Designing a minibinder against an archaeal RNA 2',3'-cyclic phosphodiesterase

The surface covered by the binder is a stretch of strands and loops where aromatic rings and prolines lie among charged side chains. It belongs to the RNA 2',3'-cyclic phosphodiesterase of a Micrarchaeota archaeon, and the sequence used may be just one domain. All structures and binding effects here, however plausible, are computed and not measured.

Target: MSRKGNKKQWGNALPIHMVRCFIAVKLGEEIEAPLRELQNKAKQLDIDASFPSDFHCTLAFLGELYEDQVEKTKERLEKLQLKQTQVEVKGVGFFPNGKFIRVFWAGVKGLDEMQNSIAKALRHREEFLGHVTIARIKNPGNLSQLREIAKAYEEKEFGTTTISGVALFKSVLTAQGPQHEELFVKKLS

Starting binder, 67 residues in three helices: SLEEFLNTPEGKKALKDFIAIFKWYVREIKKAAKKKGGKDPEKLKKVLKELKKEFIESLKFLPYVFQ

The two are predicted to dock like this:
């Protein structure tokens, strides 16, 4: 597969038939409205950041998968018995931390058992901290006001909701940032 | 794990971005030290050593930064 332009490097391997995938849940309009209000406060700051248009809580980042691995993932998710689960969305934080801020997020509690079941079914072990991304910081300058917002929201309760579906997403990088396409939705019982 | 993530193209790009941000903080610290008279190189060295330690400790969160 050709690289872009005349700058193709000999020896570089391109992924063939690979799809960048992750598994996530959506939080519903009652939760997304106050998250959007927080996001709008962050948008008013003079910071270099991107702001996801869709809110979700990622349960597993699968990376680049071949098409047959995507189909196997769908099959394993279809066979998995998952129940509807209550979650609480509360508080905010930063990844990796408050000094080297790259992600501003809201906390999601209640998904540990679901995430563990999915991780076991997919044989995909990772540490898990439930969160919803509000902003991704492109450059670190001028973040003091964001830190003040985060302090004000430290104990903010965004609400509770019932998770009734788990989705497998394809992620495509565009000039406007990642775009997500839903490949499969598993309804929960 | 962090090691598995860093072996992916996404992980390599994320690490490159982290390193660029670390370098930005180094430059800002050096600028601030110069404004304060700039004649205490042992204090500057200590601050930069601590920044490097915090950067290394933050790498375990790199997968969360990607998505």
């Amino acid at each position: 597969m050709s690289r872009k332009g005349n700058k193709k490097q000999w020896g570089n391997a391109l992924p063939i038939h690979m799809v960048r995938c992750f598994i996530a849940v959506k939080l519903g309009e009652e939760i997304e409205a106050p998250l959007r209000e927080l996001q709008n406060k962050a948008k008013q700051l003079d910071i270099d950041a991107s702001f996801p248009s869709d809110f979700h809580c990622t349960l597993a980042f699968l990376g680049e998968l071949y098409e047959d691995q995507v189909e196997k993932t769908k099959e394993r998710l279809e066979k998995l018995q998952l129940k509807q689960t209550q979650v609480e969305v509360k508080g905010v934080g930063f990844f990796p931390n408050g000094k080297f801020i790259r992600v501003f997020w809201a906390g999601v509690k209640g998904l540990d058992e679901m995430q563990n079941s999915i991780a076991k079914a997919l044989r995909h072990r990772e540490e898990f901290l439930g969160h919803v991304t509000i902003a991704r910081i492109k450059n670190p300058g001028n973040l003091s006001q964001l830190r003040e917002i985060a302090k004000a929201y430290e104990e903010k309760e965004f609400g509770t909701t019932t998770i009734s579906g788990v989705a497998l997403f394809k992620s495509v990088l565009t000039a406007q940032g990642p775009q997500h396409e839903e490949l499969f939705v598993k309804k929960l019982s | 794990s962090l090691e598995e993530f860093l072996n992916t193209p996404e992980g390599k790009k994320a690490l490159k971005d982290f390193i660029a941000i670390f370098k930005w903080y180094v430059r800002e610290i050096k600028k601030a030290a110069k404004k304060k008279g700039g004649k205490d190189p042992e204090k500057l060295k200590k601050v930069l050593k601590e920044l490097k330690k915090e950067f290394i400790e933050s790498l375990k969160f790199l997968p969360y930064v990607f998505q």

Each round alters the best design so far and is compared with it. Replacements are always in the binder, and the residues they touch are the target's.

Round 1. Glutamate 54 to asparagine comes with phenylalanine 66 to glutamate. The old glutamate forms a salt bridge with Lys99, and the ring rests on target Phe61. The variant is expected to be a weaker binder and is dropped. It has no reliable modelled placement, so either loss could be responsible.

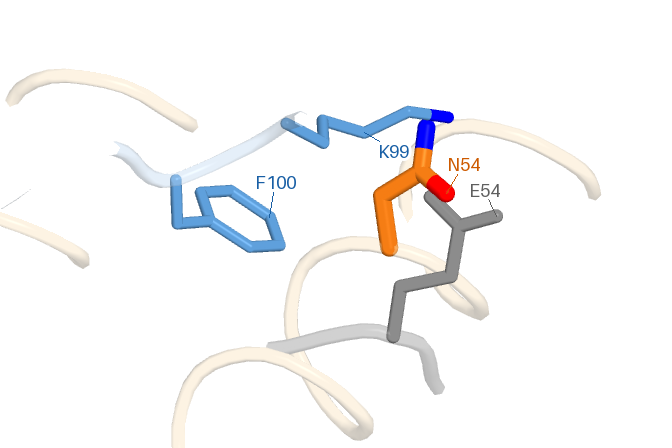
Glutamate 54 to asparagine, overlaid on the earlier pose near target Lys99 and Phe100, with the old side chain gray, the new one orange and target residues blue. Each close-up shows one of several predicted models, with close polar atoms joined by dashes; some don't hold up in repeat predictions, and the text doesn't count them.

Round 2. Phenylalanine 18 to aspartate replaces a second-helix ring lying against Pro96 and Arg102. This is predicted to boost binding and is kept. The aspartate forms a salt bridge with Arg102, which probably prefers a polar partner to a ring.

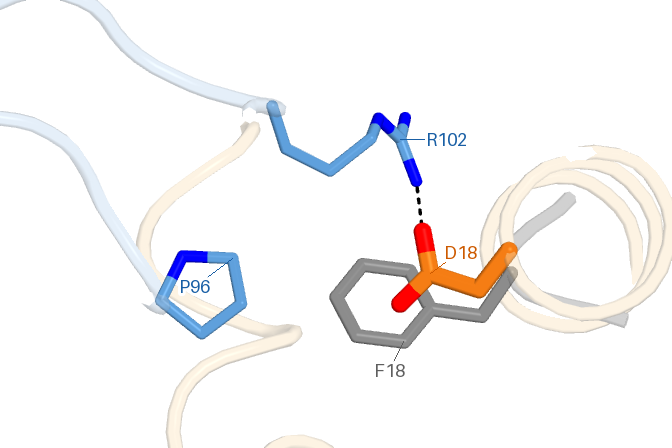
Phenylalanine 18 to aspartate, with target Pro96 and Arg102.

Round 3. The third helix receives leucine 51 to isoleucine, leucine 62 to isoleucine and phenylalanine 66 to aspartate. The originals respectively touch Phe100, graze Arg102 and rest on target Phe61. The modelled interaction gets weaker, and the set is discarded. No dependable pose emerges. As in round 1, an acid replaces a ring facing target Phe61, a plausible but unisolated cause.

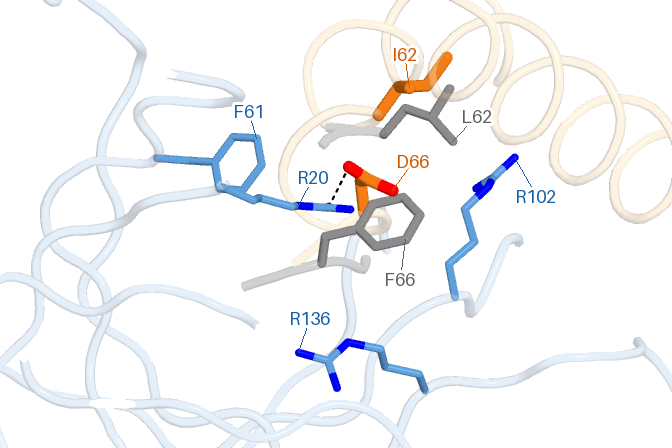
Phenylalanine 66 to aspartate and leucine 62 to isoleucine, with target Arg20, Phe61, Arg102 and Arg136.

Round 4. Glutamate 10 to aspartate shortens a side chain that pairs with Arg20 but lies near the like charge of Glu64. The replacement is expected to enhance affinity and is carried forward. The salt bridge survives, and binder Tyr25 regains a contact with Pro140. The shorter acid may fit better between the two charges, though the contacts leave this open.

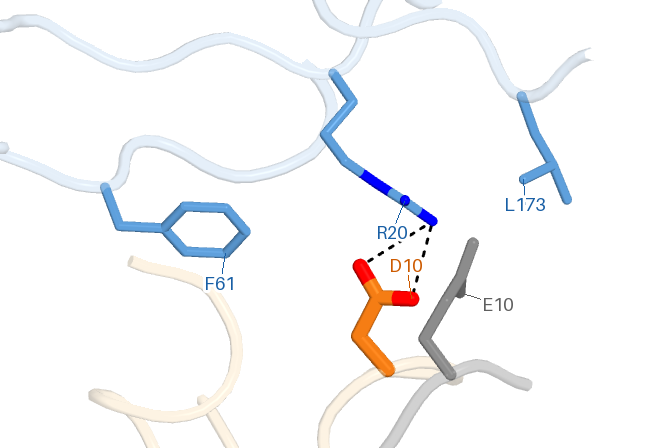
Glutamate 10 to aspartate, with target Arg20, Phe61 and Leu173.

Round 5. Tyrosine 64 to phenylalanine accompanies glutamine 67 to proline. The tyrosine lies against Phe95 and His131 and hydrogen bonds to the backbone of Glu127, Phe128 and Leu129; the glutamine touches Thr58 and His131. The pair is predicted to diminish binding and is dropped. The binder shifts: the new ring moves to Leu173 and Pro178, the proline meets target Phe22 and Phe61, and the salt bridge to Arg20 breaks. Losing the tyrosine's hydroxyl may remove an anchor, although the proline could also contribute.

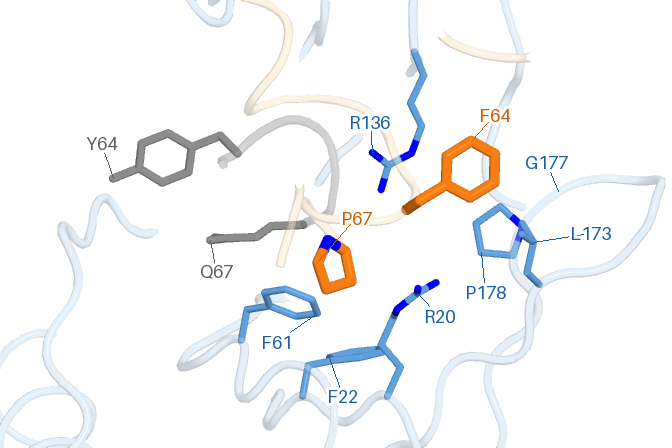
Glutamine 67 to proline and tyrosine 64 to phenylalanine, with target residues including Phe22, Phe61, Leu173 and Pro178.

Round 6. The replacements are tryptophan 24 to leucine, glutamate 54 to asparagine and phenylalanine 61 to tyrosine. The old residues respectively cover Pro140 and Gly141, pair with Lys99, and rest on Phe95 and Pro96. This variant is expected to be a much stronger binder, and all three stay. The leucine still touches Pro140, the asparagine hydrogen bonds to Asn97, and the tyrosine keeps the old ring's partners. Binder Phe5 also reaches target Phe61. The binder may seat better overall, but no single replacement can take the credit.

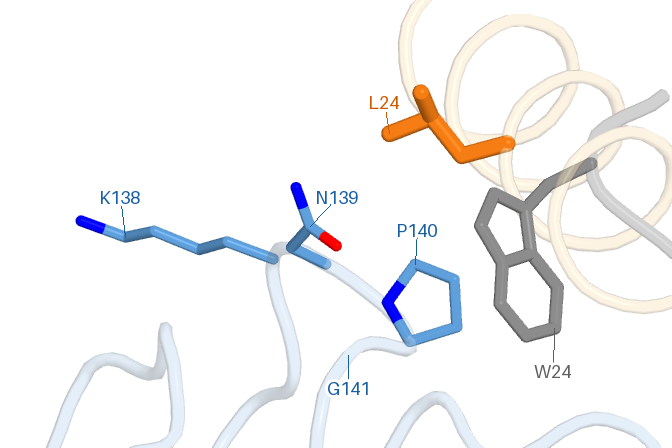
Tryptophan 24 to leucine, with target Lys138, Asn139, Pro140 and Gly141.

Round 7. Threonine 8 to serine alters a loop residue with no lasting target contact. Predicted binding is essentially unchanged, and threonine stays. Serine makes no steady contact either, so the missing methyl group probably matters little.

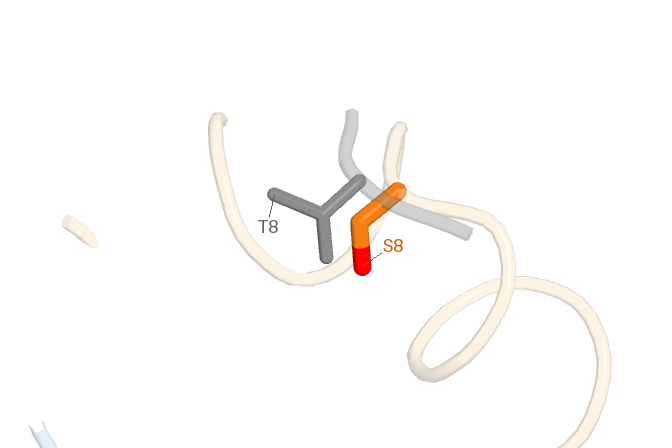
Threonine 8 to serine, with no target residue near enough to draw.

Round 8. Glutamate 50 to tryptophan joins tyrosine 64 to isoleucine and glutamine 67 to valine. The glutamate only brushes Lys99, the tyrosine contacts Phe95, His131 and the Glu127 backbone, and the glutamine hydrogen bonds to Ser171. The set is expected to reduce affinity greatly and is discarded. The tryptophan lies on Lys99, the isoleucine moves to Arg20 and Leu173, and the valine meets target Phe22, Phe61 and His180. As in round 5, the binder shifts, suggesting that its original residues at 64 and 67, singly or together, hold it in register.

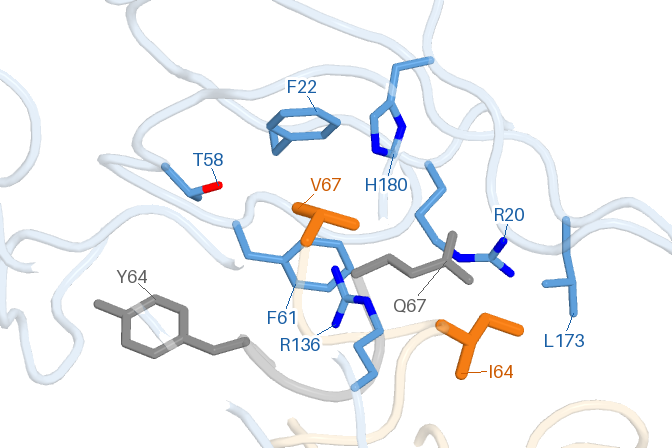
Glutamine 67 to valine and tyrosine 64 to isoleucine, with target residues including Arg20, Phe22, Phe61 and Leu173.

Round 9. This round makes phenylalanine 5 to tyrosine, phenylalanine 55 to arginine and tyrosine 61 to aspartate. The old rings lie respectively on target Phe61, on Phe100, and on Phe95 and Pro96. The modelled interaction gets far weaker, so none is kept. The variant cannot be placed with confidence. Putting charges against nonpolar patches is a likely cause.

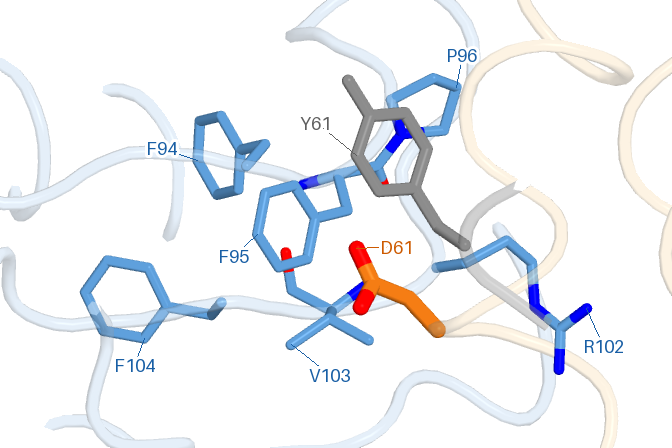
Tyrosine 61 to aspartate, overlaid on the earlier pose, with target residues including Phe95, Pro96 and Arg102.

Round 10. Aspartate 10 to serine is paired with phenylalanine 66 to isoleucine. The aspartate bridges to Arg20 while sitting close to Glu64, and the ring now leans on Arg20. The result is expected to be a stronger binder, and both are carried forward. The serine hydrogen bonds to Glu64, and both new residues touch target Phe61. Relief of charge repulsion or better nonpolar packing could explain the gain.

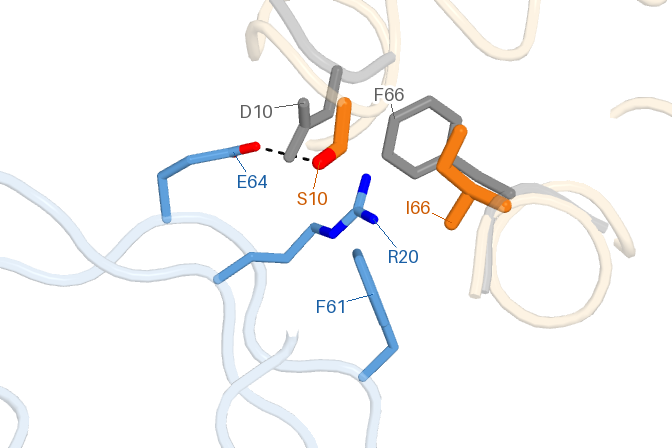
Aspartate 10 to serine and phenylalanine 66 to isoleucine, with target Arg20, Phe61 and Glu64.

Round 11. Serine 10 to histidine comes with aspartate 18 to isoleucine and isoleucine 66 to phenylalanine. The serine bonds to Glu64, the aspartate pairs with Arg102 and touches Phe100, and the isoleucine rests on target Phe61. The combination is predicted to diminish binding sharply and is dropped. The histidine and the phenylalanine's backbone now contact Arg20, while binder Ile18 has no steady partner. Losing the polar links to Glu64 and Arg102 may add to the cost of undoing the packing at position 66.

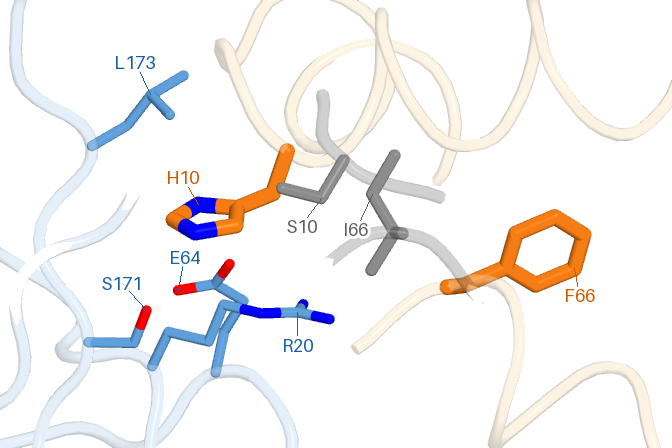
Serine 10 to histidine and isoleucine 66 to phenylalanine, with the old binder overlaid on the new pose beside target Arg20, Glu64, Ser171 and Leu173.

Round 12. Asparagine 54 to phenylalanine replaces a side chain hydrogen bonded to Asn97. The modelled interaction stays about level, and asparagine remains. The ring lies across Asn97, Lys99 and Phe100, but binder Glu57 and Lys60 lose their links to Asn97 and Glu127. New packing may simply offset lost polar contacts.

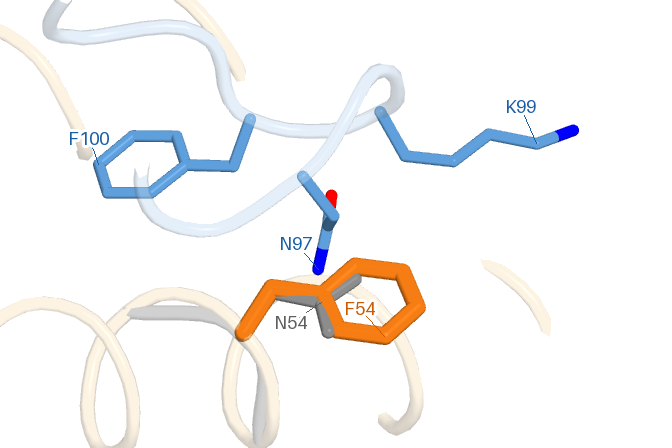
Asparagine 54 to phenylalanine, with target Asn97, Lys99 and Phe100.

Round 13. Serine 10 to aspartate changes the residue that bonds to Glu64 and touches target Phe61. Little change in affinity is expected, so serine stays. The aspartate recovers the salt bridge to Arg20 along with the like charge of Glu64 nearby, effects that may cancel. This suggests that the gain in round 10 comes mainly from binder Ile66.

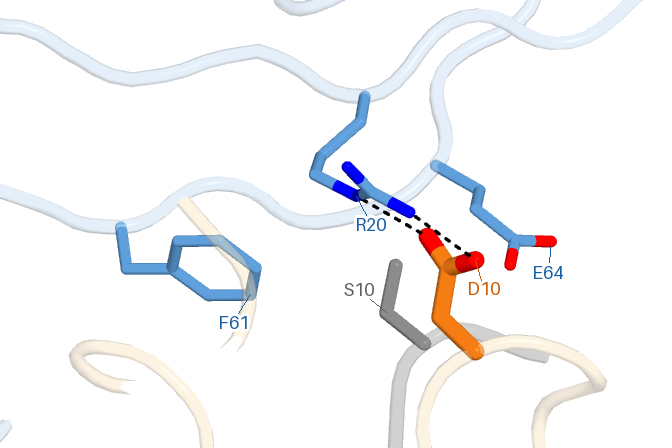
Serine 10 to aspartate, with target Arg20, Phe61 and Glu64.

Round 14. Tyrosine 25 to tryptophan enlarges a ring that sits against Phe100 and Pro140 and hydrogen bonds to the Ile101 backbone. The variant is expected to bind about equally well and is not adopted. Tryptophan extends its packing to Lys99, Ile101 and Leu143 but loses the hydrogen bond, apparently an even trade.

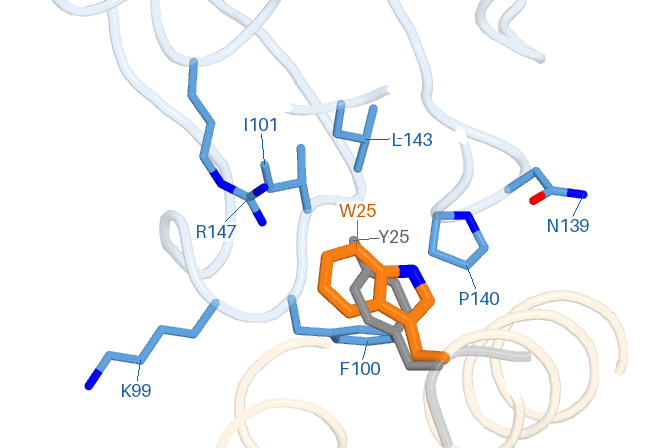
Tyrosine 25 to tryptophan, with target residues including Phe100, Ile101, Pro140 and Leu143.

Round 15. The replacements are serine 10 to arginine, phenylalanine 22 to isoleucine and glutamine 67 to histidine. The serine bonds to Glu64, the ring touches Phe100, and the glutamine bonds to His56 and Thr58. Together they are expected to reduce affinity steeply, and none is retained. The isoleucine still touches Phe100, and the histidine keeps the bond to Thr58 but not to His56. The arginine lands beside Arg20, making repulsion a likely contributor.

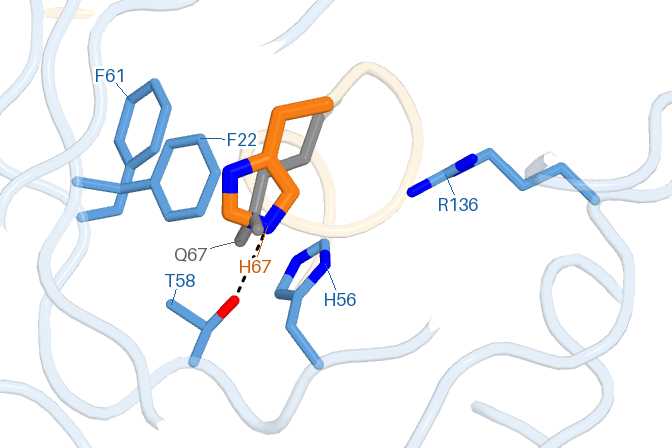
Glutamine 67 to histidine, with target Phe22, His56, Thr58, Phe61 and Arg136.

Round 16. Aspartate 18 to asparagine joins phenylalanine 22 to tyrosine and glutamate 57 to aspartate. The first two originals touch Phe100, with the aspartate also bridging to Arg102; the glutamate contacts Pro96 and Asn97. Predicted binding hardly moves, and the best design so far stands. The tyrosine keeps Phe100, the new aspartate only skims Pro96, and the asparagine hydrogen bonds to Arg102. A neutral polar partner may therefore be enough for that arginine.

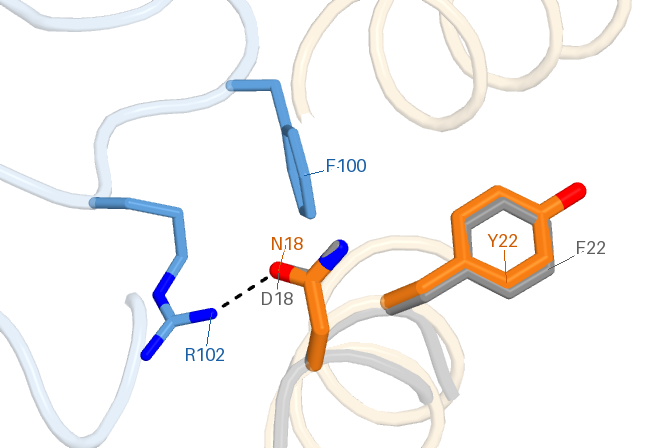
Aspartate 18 to asparagine and phenylalanine 22 to tyrosine, with target Phe100 and Arg102.

Round 17. Tyrosine 25 to tryptophan is combined with lysine 60 to arginine and proline 63 to valine. The tyrosine contacts Phe100, Ile101 and Pro140, the lysine pairs with Glu127, and the proline touches target Phe61. The modelled interaction is about as strong as before, and the set is not kept. Tryptophan packs as in round 14, arginine preserves the salt bridge, and valine keeps the proline's partner, so each probably does a similar job.

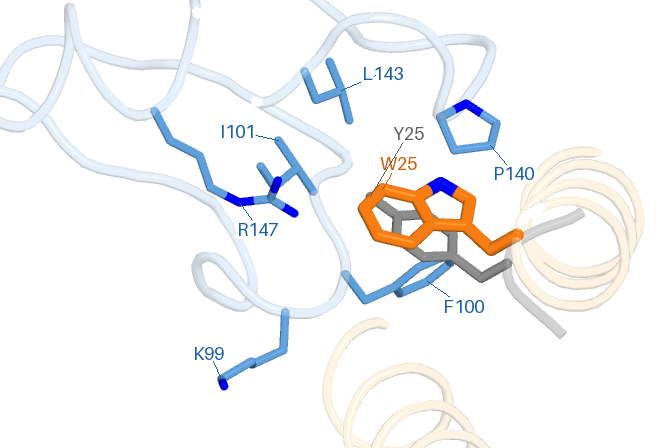
Tyrosine 25 to tryptophan, with target residues including Lys99, Phe100, Pro140 and Leu143.

The best design overall comes from round 10. It carries Ser10, Asp18, Leu24, Asn54, Tyr61 and Ile66, has a confidently modelled interface, and is expected to be a much stronger binder than the start.

Final binder: SLEEFLNTPSGKKALKDDIAIFKLYVREIKKAAKKKGGKDPEKLKKVLKELKKNFIESLKYLPYVIQ

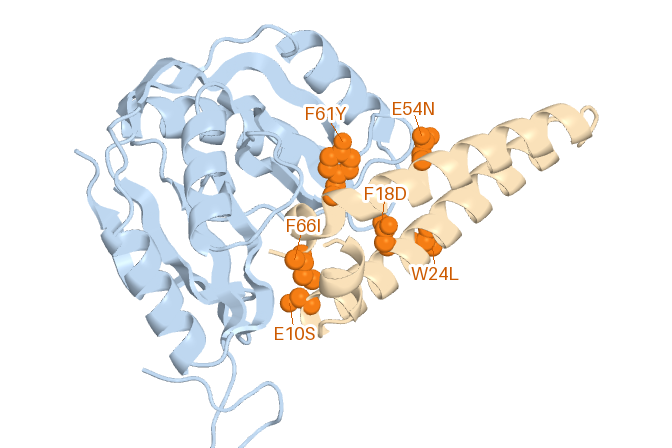
The final complex, with the target pale blue, the binder pale orange and side chains that differ from the start as orange spheres.

The predictions favor nonpolar cover for the target's rings: binder Ile66 and Phe5 on target Phe61, binder Tyr61 on Phe95 and Pro96, and binder Phe22, Leu51 and Phe55 around Phe100, with either tyrosine or tryptophan at 25. They also favor aspartate or possibly asparagine at binder position 18 for Arg102, and a small serine or aspartate at 10, between Arg20 and Glu64. Binder Tyr64 and Gln67 appear worth keeping for their hydrogen bonds, while position 54 accepts a polar or aromatic side chain. The features to avoid, all judged from combined replacements, are acids at binder positions 61 and 66, arginine at 55, bulky or positive residues at 10, a nonpolar residue at 18, and loss of the polar groups at 64 and 67.